Student: The target is a bacterial Fido domain-containing protein, possibly just one domain of it: MIRLAKGQVLQMHAELIAAAGGSSGIRDEALLDAALAAPFMSFGGMDLYPSLEQKAARLGYGLIKNHAMIDGNKRIGAHAMLVFLALNGIRLQYTQEELYTIILDVASGKSSQENLLTWIEAHKKT

The starting binder is a nanobody: QVQLVESGGGLVQPGRSLRLSCAASGYTGIFLEMAWYRQAPGKQRELVASIFTFGITIYADSVKGRFTISRDNGKNTVYLQMNSLKPEDTAVYYCNVGLGEYWGQGTQVTVSS

Modelled complex:
């Protein structure tokens, strides 16, 4: 399993801000660390999120909802999730409108982490 | 609108090299991921190699050690250096960017004696 390092996520965020605008920087570093760690947590040797899809959903959801960056929390949440899946051999198929919609729904509270996982499963390329 | 222009395909003998290029236009940012896929007759399209802005690369097992993916972010261009070509590398090669959003029309690579 290939895992994104904090520095890689920060580099991705900086590139997304440069391309699309907004203020760079971290608003709350503890919330960032929590969002990056949560997908890989275990208790008693048992992963809380056993599958790659579950880890990806948790990563995306946590980055969006923890709102750890000054700007671009939706963008980094979406991209980190998709990049994590791709690094681990899972390619999704979707339109940009489909992606935008699910990410906005997560940010607004209309969609849960479980809804995001269902969305990932429904868009897997076989 | 984003447009992808592939070049560099052709007919070559086994053991020779080709270099594929794909230039993206109509996009103002840097694609986080750029990739090459291939499709041989009667087979499913498969990932050959991909490269991310932060330098991570992925290769299909069948091409590791022979193919090298690289990118020039200033030109929004991705390259595939294909060395030690084999007949089984014969396929249409497709450029893909935007984590699956945009596809080129493909360039034919034929490896035969």
């Amino acid at each position: 399993m290939i895992r994104l390092a904090k520095g890689q996520v920060l580099q991705m965020h900086a590139e997304l801000i440069a391309a699309a605008g907004g203020s760079s920087g971290i608003r709350d570093e503890a919330l960032l660390d929590a969002a990056l760690a949560a997908p890989f947590m275990s208790f008693g040797g048992m992963d809380l999120y056993p599958s790659l899809e579950q880890k990806a959903a948790r990563l995306g959801y946590g980055l969006i909802k923890n709102h750890a960056m000054i700007d671009g929390n939706k963008r980094i949440g979406a991209h980190a999730m998709l990049v994590f899946l791709a690094l681990n051999g899972i390619r999704l198929q979707y339109t940009q409108e489909e992606l935008y919609t699910i990410i906005l729904d997560v940010a607004s509270g209309k969609s849960s982490q479980e809804n995001l996982l269902t969305w990932i499963e429904a868009h897997k390329k076989t | 609108q984003v447009q992808l222009v592939e070049s560099g395909g052709g007919l070559v003998q086994p053991g020779r090299s080709l270099r594929l290029s794909c230039a993206a236009s109509g996009y103002t940012g840097i694609f986080l991921e750029m990739a090459w896929y291939r499709q041989a007759p009667g087979k499913q399209r498969e990932l050959v190699a991909s490269i991310f802005t932060f330098g991570i690369t992925i290769y299909a097992d069948s091409v590791k050690g022979r193919f090298t993916i690289s990118r020039d972010n200033g030109k929004n261009t991705v390259y595939l250096q294909m060395n030690s070509l084999k007949p089984e590398d014969t396929a249409v090669y497709y450029c893909n960017v935007g984590l699956g959003e945009y596809w080129g029309q493909g360039t034919q690579v034929t490896v035969s004696s």

How does it sit on the target?

Tutor: The structures and outcomes here are all computed, and none has been confirmed by experiment. Numbering runs sequentially along each chain, without an antibody scheme.

The binder's CDR2 lies against target helices, with Phe52 on Val83 and Leu87, Phe54 among Leu4, Gln8, Met12 and Val83, and Thr53 hydrogen-bonded to Glu15. The target's loop residue Arg91 forms a salt bridge with Glu33 of CDR1 and a hydrogen bond with framework Tyr37. From CDR3, Leu99 meets target Leu82, and Glu101 hydrogen-bonds to target Gln96.

Student: Binder Leu32 rests on target Leu16 and His79, while Gly100 has no consistent partner. Following L32I/G100R, how does binding compare with the start?

Tutor: It is predicted to be better, so this candidate becomes the parent sequence. Ile32 lies against target Met12 and Leu16, while Arg100 hydrogen-bonds to target Gln93 and leans on Tyr94. Other contacts shift too: binder Tyr27 gains target Ala19, for example, and Glu101 loses its hydrogen bond. Either substitution could be responsible.

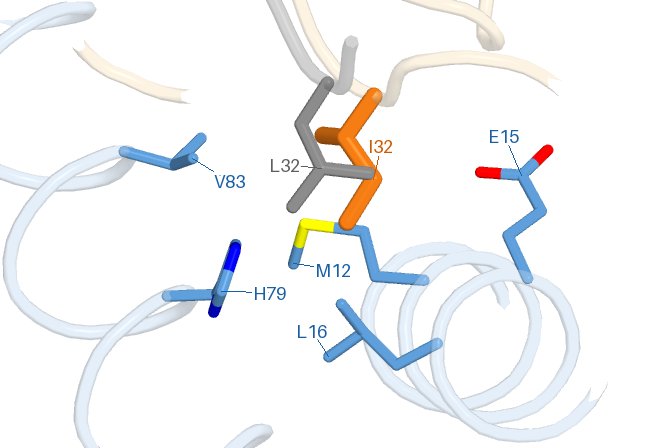
L32I is shown with the old side chain gray, the new one orange, and target Met12, Glu15, Leu16, His79 and Val83 blue. Dashes in these pictures mark polar contacts in a single prediction; the text counts only contacts that most of the models share.

Student: Thr28 in CDR1 only grazes target Ala18 and Ala19. Could T28S give a tighter hold?

Tutor: No, the modelled hold stays similar, and Thr28 is kept. Serine hydrogen-bonds to the backbone of target Ala19, which may do little more than replace a bond to water.

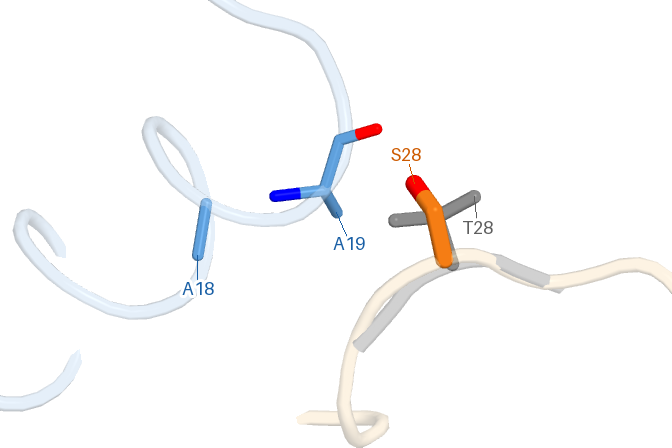
T28S is shown beside target Ala18 and Ala19.

Student: Ile56 in CDR2 sits against target Leu87. Is the I56V candidate stronger or weaker than the parent sequence?

Tutor: Neither; it is predicted to be about on par and is not adopted. Valine still reaches Leu87, so isoleucine's extra carbon seems dispensable.

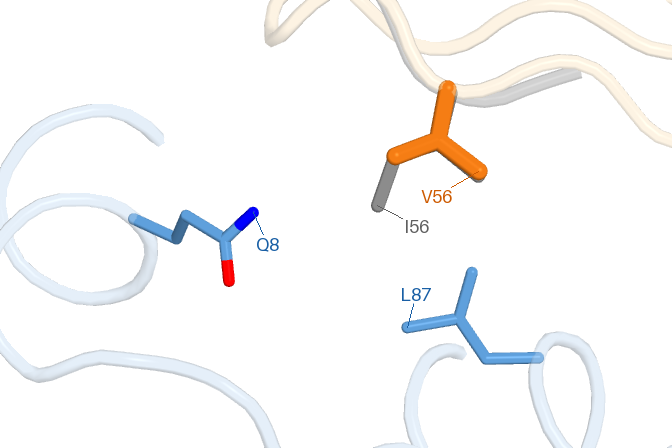
I56V is shown with target Gln8 and Leu87.

Student: How does binding compare following I56T, at that same contact with target Leu87?

Tutor: It is computed to be better, and Thr56 is carried forward. Threonine only brushes target Gln8 and Leu87, so the contacts don't explain the gain. Since similarly sized valine brings none, polarity may suit this spot.

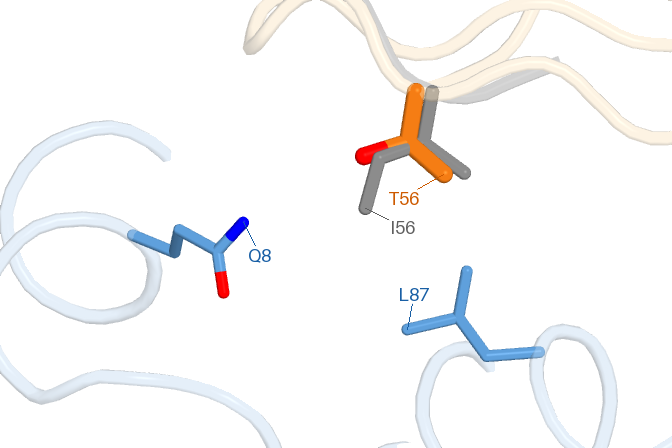
I56T is shown with target Gln8 and Leu87.

Student: Binder Phe54 now nestles against target Gln8 and Met12. Could F54Y tighten the hold?

Tutor: No, the predicted hold is far looser, and Phe54 stays. No reliable pose emerges. Tyrosine adds only a hydroxyl, which suggests that this largely nonpolar patch lacks either room or a hydrogen-bond partner for it.

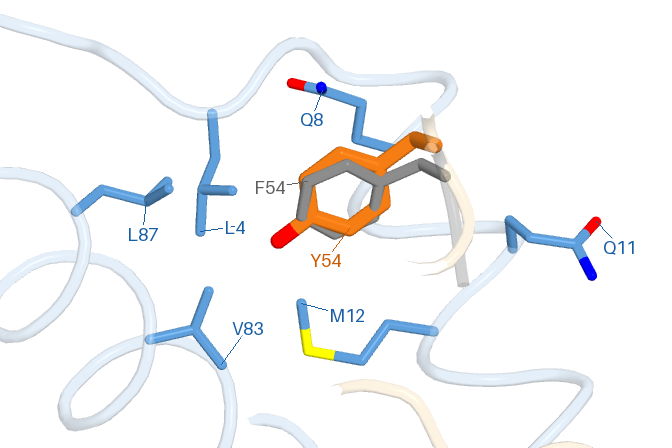
F54Y is shown among target Leu4, Gln8, Gln11, Met12, Val83 and Leu87.

Student: Binder Tyr27 touches target Ala19, and Phe52 covers target Val83 and Leu87. Is Y27V/F52Y stronger or weaker?

Tutor: Much weaker in the prediction, so both substitutions are dropped. The binder cannot be placed with confidence. A hydroxyl against nonpolar side chains could be costly, but so could losing the ring at position 27.

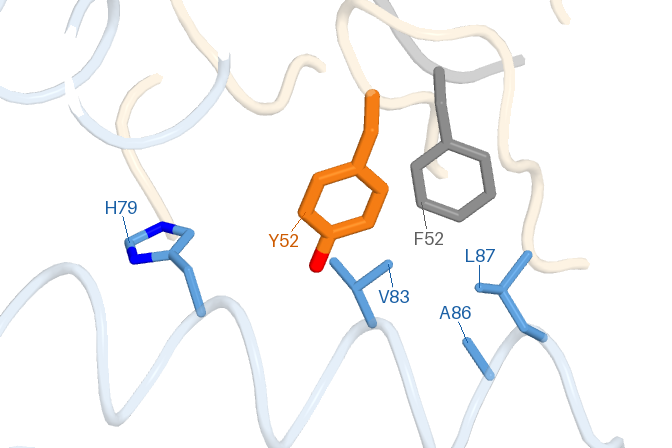
F52Y is shown with target His79, Val83, Ala86 and Leu87.

Student: Ser50 in CDR2 hydrogen-bonds to target Arg91. How does the binder compare following S50Q?

Tutor: It is expected to bind far worse, so Ser50 remains. Gln50 merely skims target Ala86. The salt bridge from binder Glu33 to Arg91 disappears, as do hydrogen bonds from binder Gln44 and Arg100 to target Thr126 and Gln93, respectively. The longer side chain probably disrupts the polar network around Arg91.

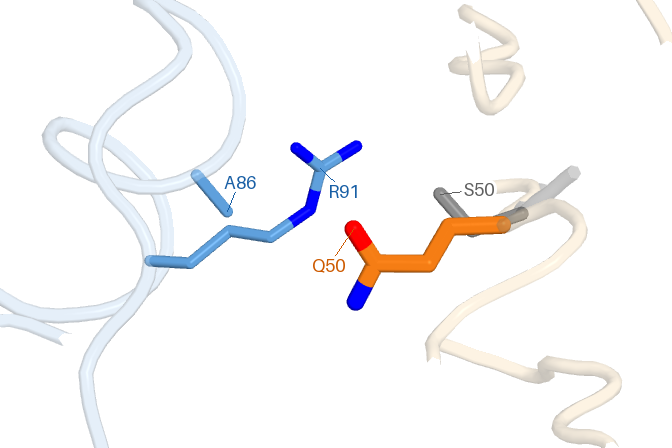
S50Q is shown near target Ala86 and Arg91.

Student: With binder Phe54 on target Gln8 and Met12, and Glu101 on target Gln96, could F54T/E101T give a tighter hold?

Tutor: No, the computed hold is much looser, and the parent sequence stands. There is no trustworthy pose to inspect. Threonine probably cannot fill the space the ring leaves, though E101T may contribute too.

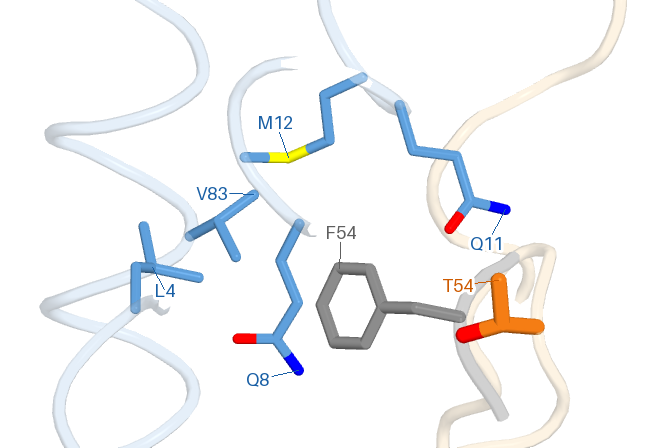
F54T is laid onto the parent's pose beside target Leu4, Gln8, Gln11, Met12 and Val83.

Student: Arg100 in CDR3 bonds to target Gln93 and rests on Tyr94. Is R100N stronger or weaker?

Tutor: Stronger, by prediction, and Asn100 joins the parent sequence. It makes only glancing contact with target Leu92, Tyr94 and Gln96. Elsewhere, binder Tyr37 regains its bond to target Arg91, and Phe54 recovers target Leu4 and Val83, although binder Gln44 and Leu99 lose contacts. A shorter, neutral residue may let the whole nanobody settle more favorably.

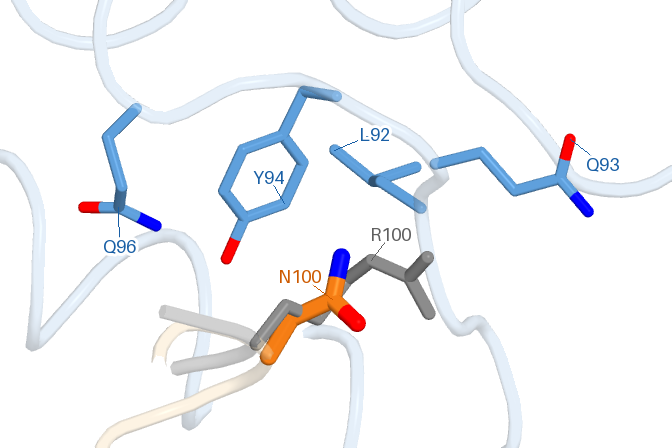
R100N is shown with target Leu92, Gln93, Tyr94 and Gln96.

Student: Binder Ile32 now lies against target Met12, Leu16 and His79. How does binding compare following I32T?

Tutor: It is modelled as worse, so Ile32 stays. Threonine retains only Met12, while binder Ser50 loses target Arg91 and Phe54 loses target Leu4. This helical surface seems to need a larger hydrophobic side chain to span it.

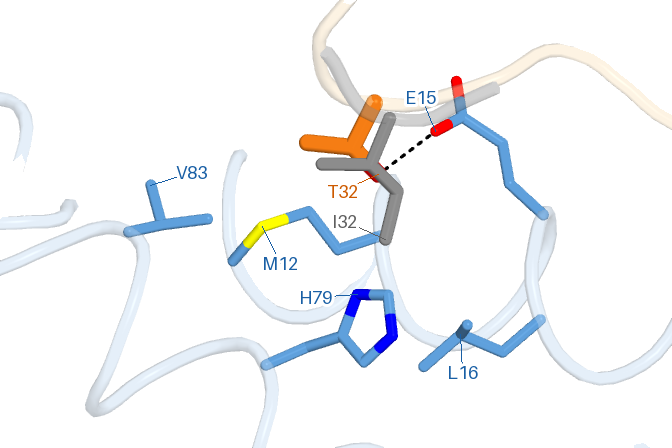
I32T is shown among target Met12, Glu15, Leu16, His79 and Val83.

Student: Binder Phe52 covers target Val83 and Leu87, and Phe54 meets target Leu4, Gln8, Met12 and Val83. Could F52Y/F54N tighten the hold?

Tutor: No, a far looser hold is predicted, and neither substitution is kept. The binder's placement is uncertain. Both changes bring polar groups to a hydrophobic surface, which is a plausible cause, but their effects cannot be separated.

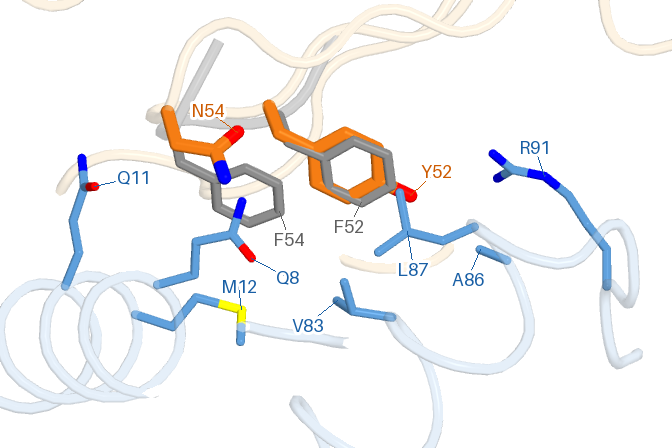
F52Y/F54N is laid onto the parent's pose beside target Gln8, Gln11, Met12, Val83, Ala86, Leu87 and Arg91.

Student: Ile58 in CDR2 lightly contacts target Ala86, Leu87 and Arg91. Is I58L stronger or weaker?

Tutor: Neither; the computed binding is about level, and Ile58 remains. Leucine grazes the same residues, so branching seems unimportant here. The backbone of binder Arg45 gains a hydrogen bond to target Lys125, while binder Tyr37 loses its bond to Arg91.

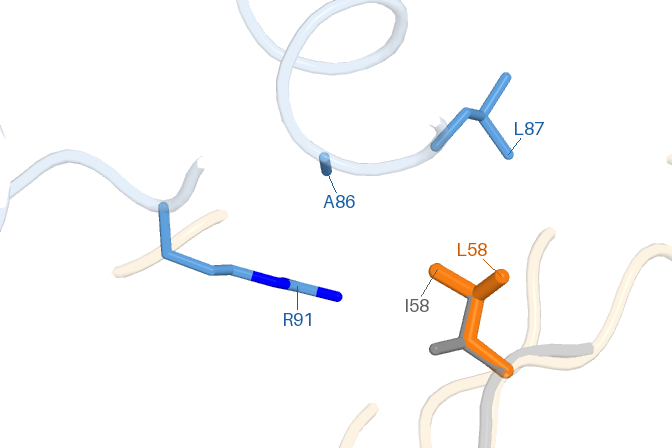
I58L is shown near target Ala86, Leu87 and Arg91.

Student: Binder Thr53 both presses against and hydrogen-bonds to target Glu15. How does binding compare following T53S?

Tutor: It is predicted to improve, and Ser53 enters the parent sequence. Serine keeps the hydrogen bond without the packing, and binder Phe54 loses target Leu4. The hydroxyl appears to be the useful part, though these contacts don't explain why removing the methyl helps.

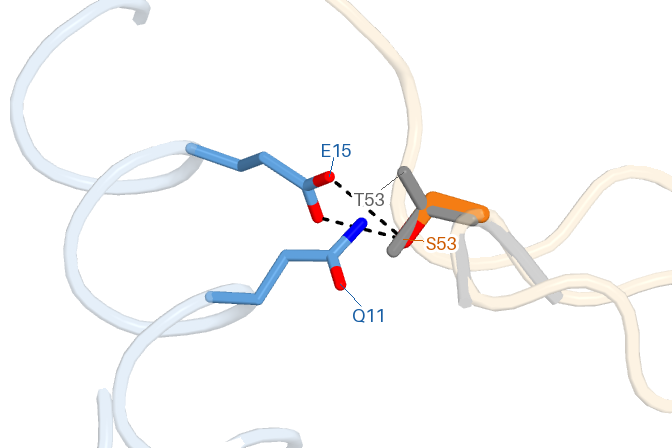
T53S is shown with target Gln11 and Glu15.

Student: Ile30 in CDR1 also rests on target Glu15. Could I30R give a tighter hold?

Tutor: No, the expected hold is similar, and Ile30 is retained. Arginine scarcely reaches target Gln11 and Glu15, and no salt bridge appears. Its flexible side chain may be just as well accommodated in water.

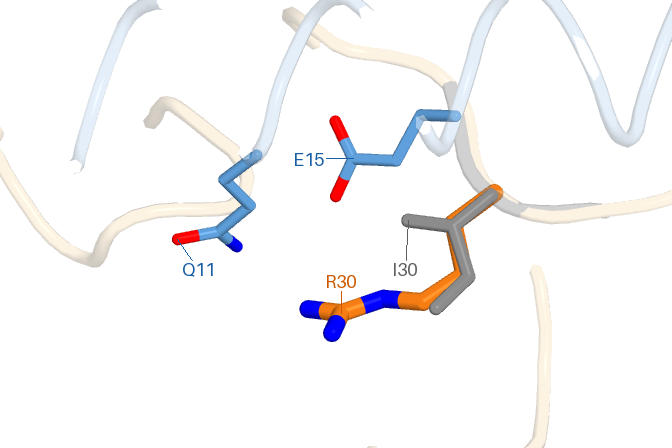
I30R is shown with target Gln11 and Glu15.

Student: Binder Thr28 still just skims target Ala18 and Ala19. Is T28N stronger or weaker?

Tutor: Neither, as modelled, so the parent sequence is unchanged. Asparagine settles against Ala19 while binder Asn100 loses its packing with target Tyr94, perhaps an even trade.

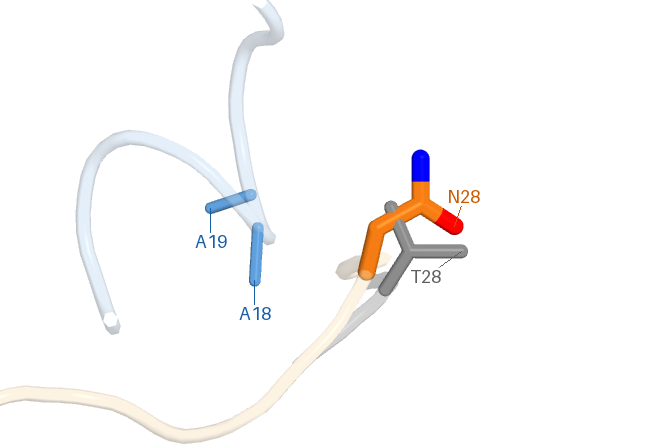
T28N is shown beside target Ala18 and Ala19.

Student: And how does binding compare following T28L, beside those same target alanines?

Tutor: It is predicted to be comparable, and Thr28 stays. Leucine lies against Ala19, but alanine offers little surface to bury, which may be why serine, asparagine and leucine all make so little difference.

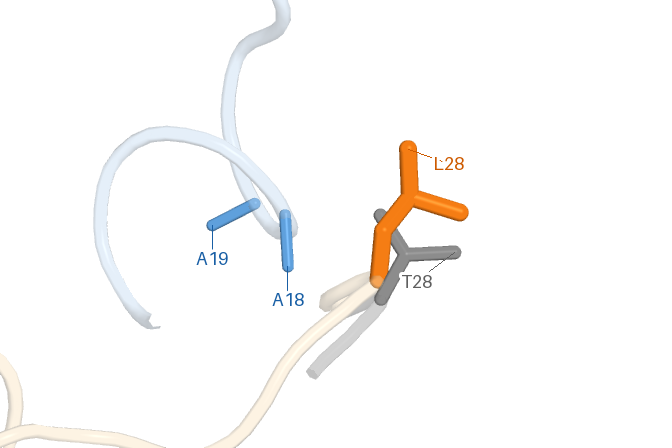
T28L is shown beside target Ala18 and Ala19.

Student: Which design comes out best overall?

Tutor: The one carrying L32I/T53S/I56T/G100N: QVQLVESGGGLVQPGRSLRLSCAASGYTGIFIEMAWYRQAPGKQRELVASIFSFGTTIYADSVKGRFTISRDNGKNTVYLQMNSLKPEDTAVYYCNVGLNEYWGQGTQVTVSS

It is predicted to bind far better than the start, with a confidently modelled interface. In this complex, binder Thr56 rests on target Leu87, and Asn100 hydrogen-bonds to the backbone of target Leu92 while lying against Tyr94.

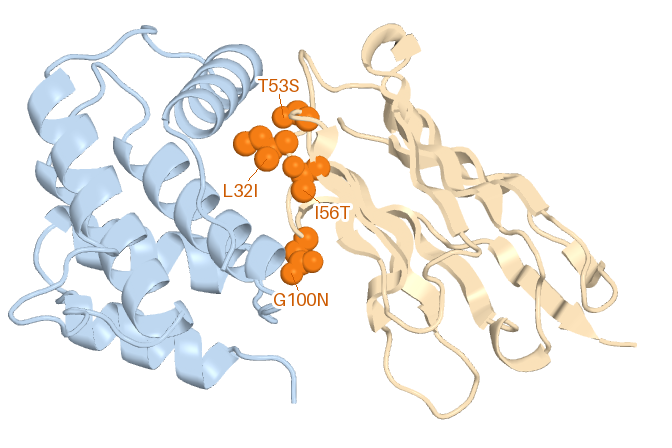
The whole final complex is shown with the target pale blue, the binder pale orange, and side chains that differ from the start as orange spheres.

Student: What does this target want from a binder?

Tutor: The predictions favor hydrophobic cover for the target's helices: binder Ile32 on Met12, Leu16 and His79, Phe52 on Val83 and Leu87, and Phe54 on Gln8, Met12 and Val83. Around that core they favor polar partners, with binder Glu33, Tyr37 and Ser50 holding target Arg91, and Ser53 bonding to target Glu15. Compact polar side chains also do well at binder positions 56 and 100, whereas the substitutions tried at 28, 30 and 58 change little.

The predictions argue against adding a hydroxyl to binder Phe54, making Ile32 smaller and polar, or lengthening Ser50 to glutamine. Tyrosine at 52 and small polar residues at 54 also look risky, though they appear only alongside other substitutions.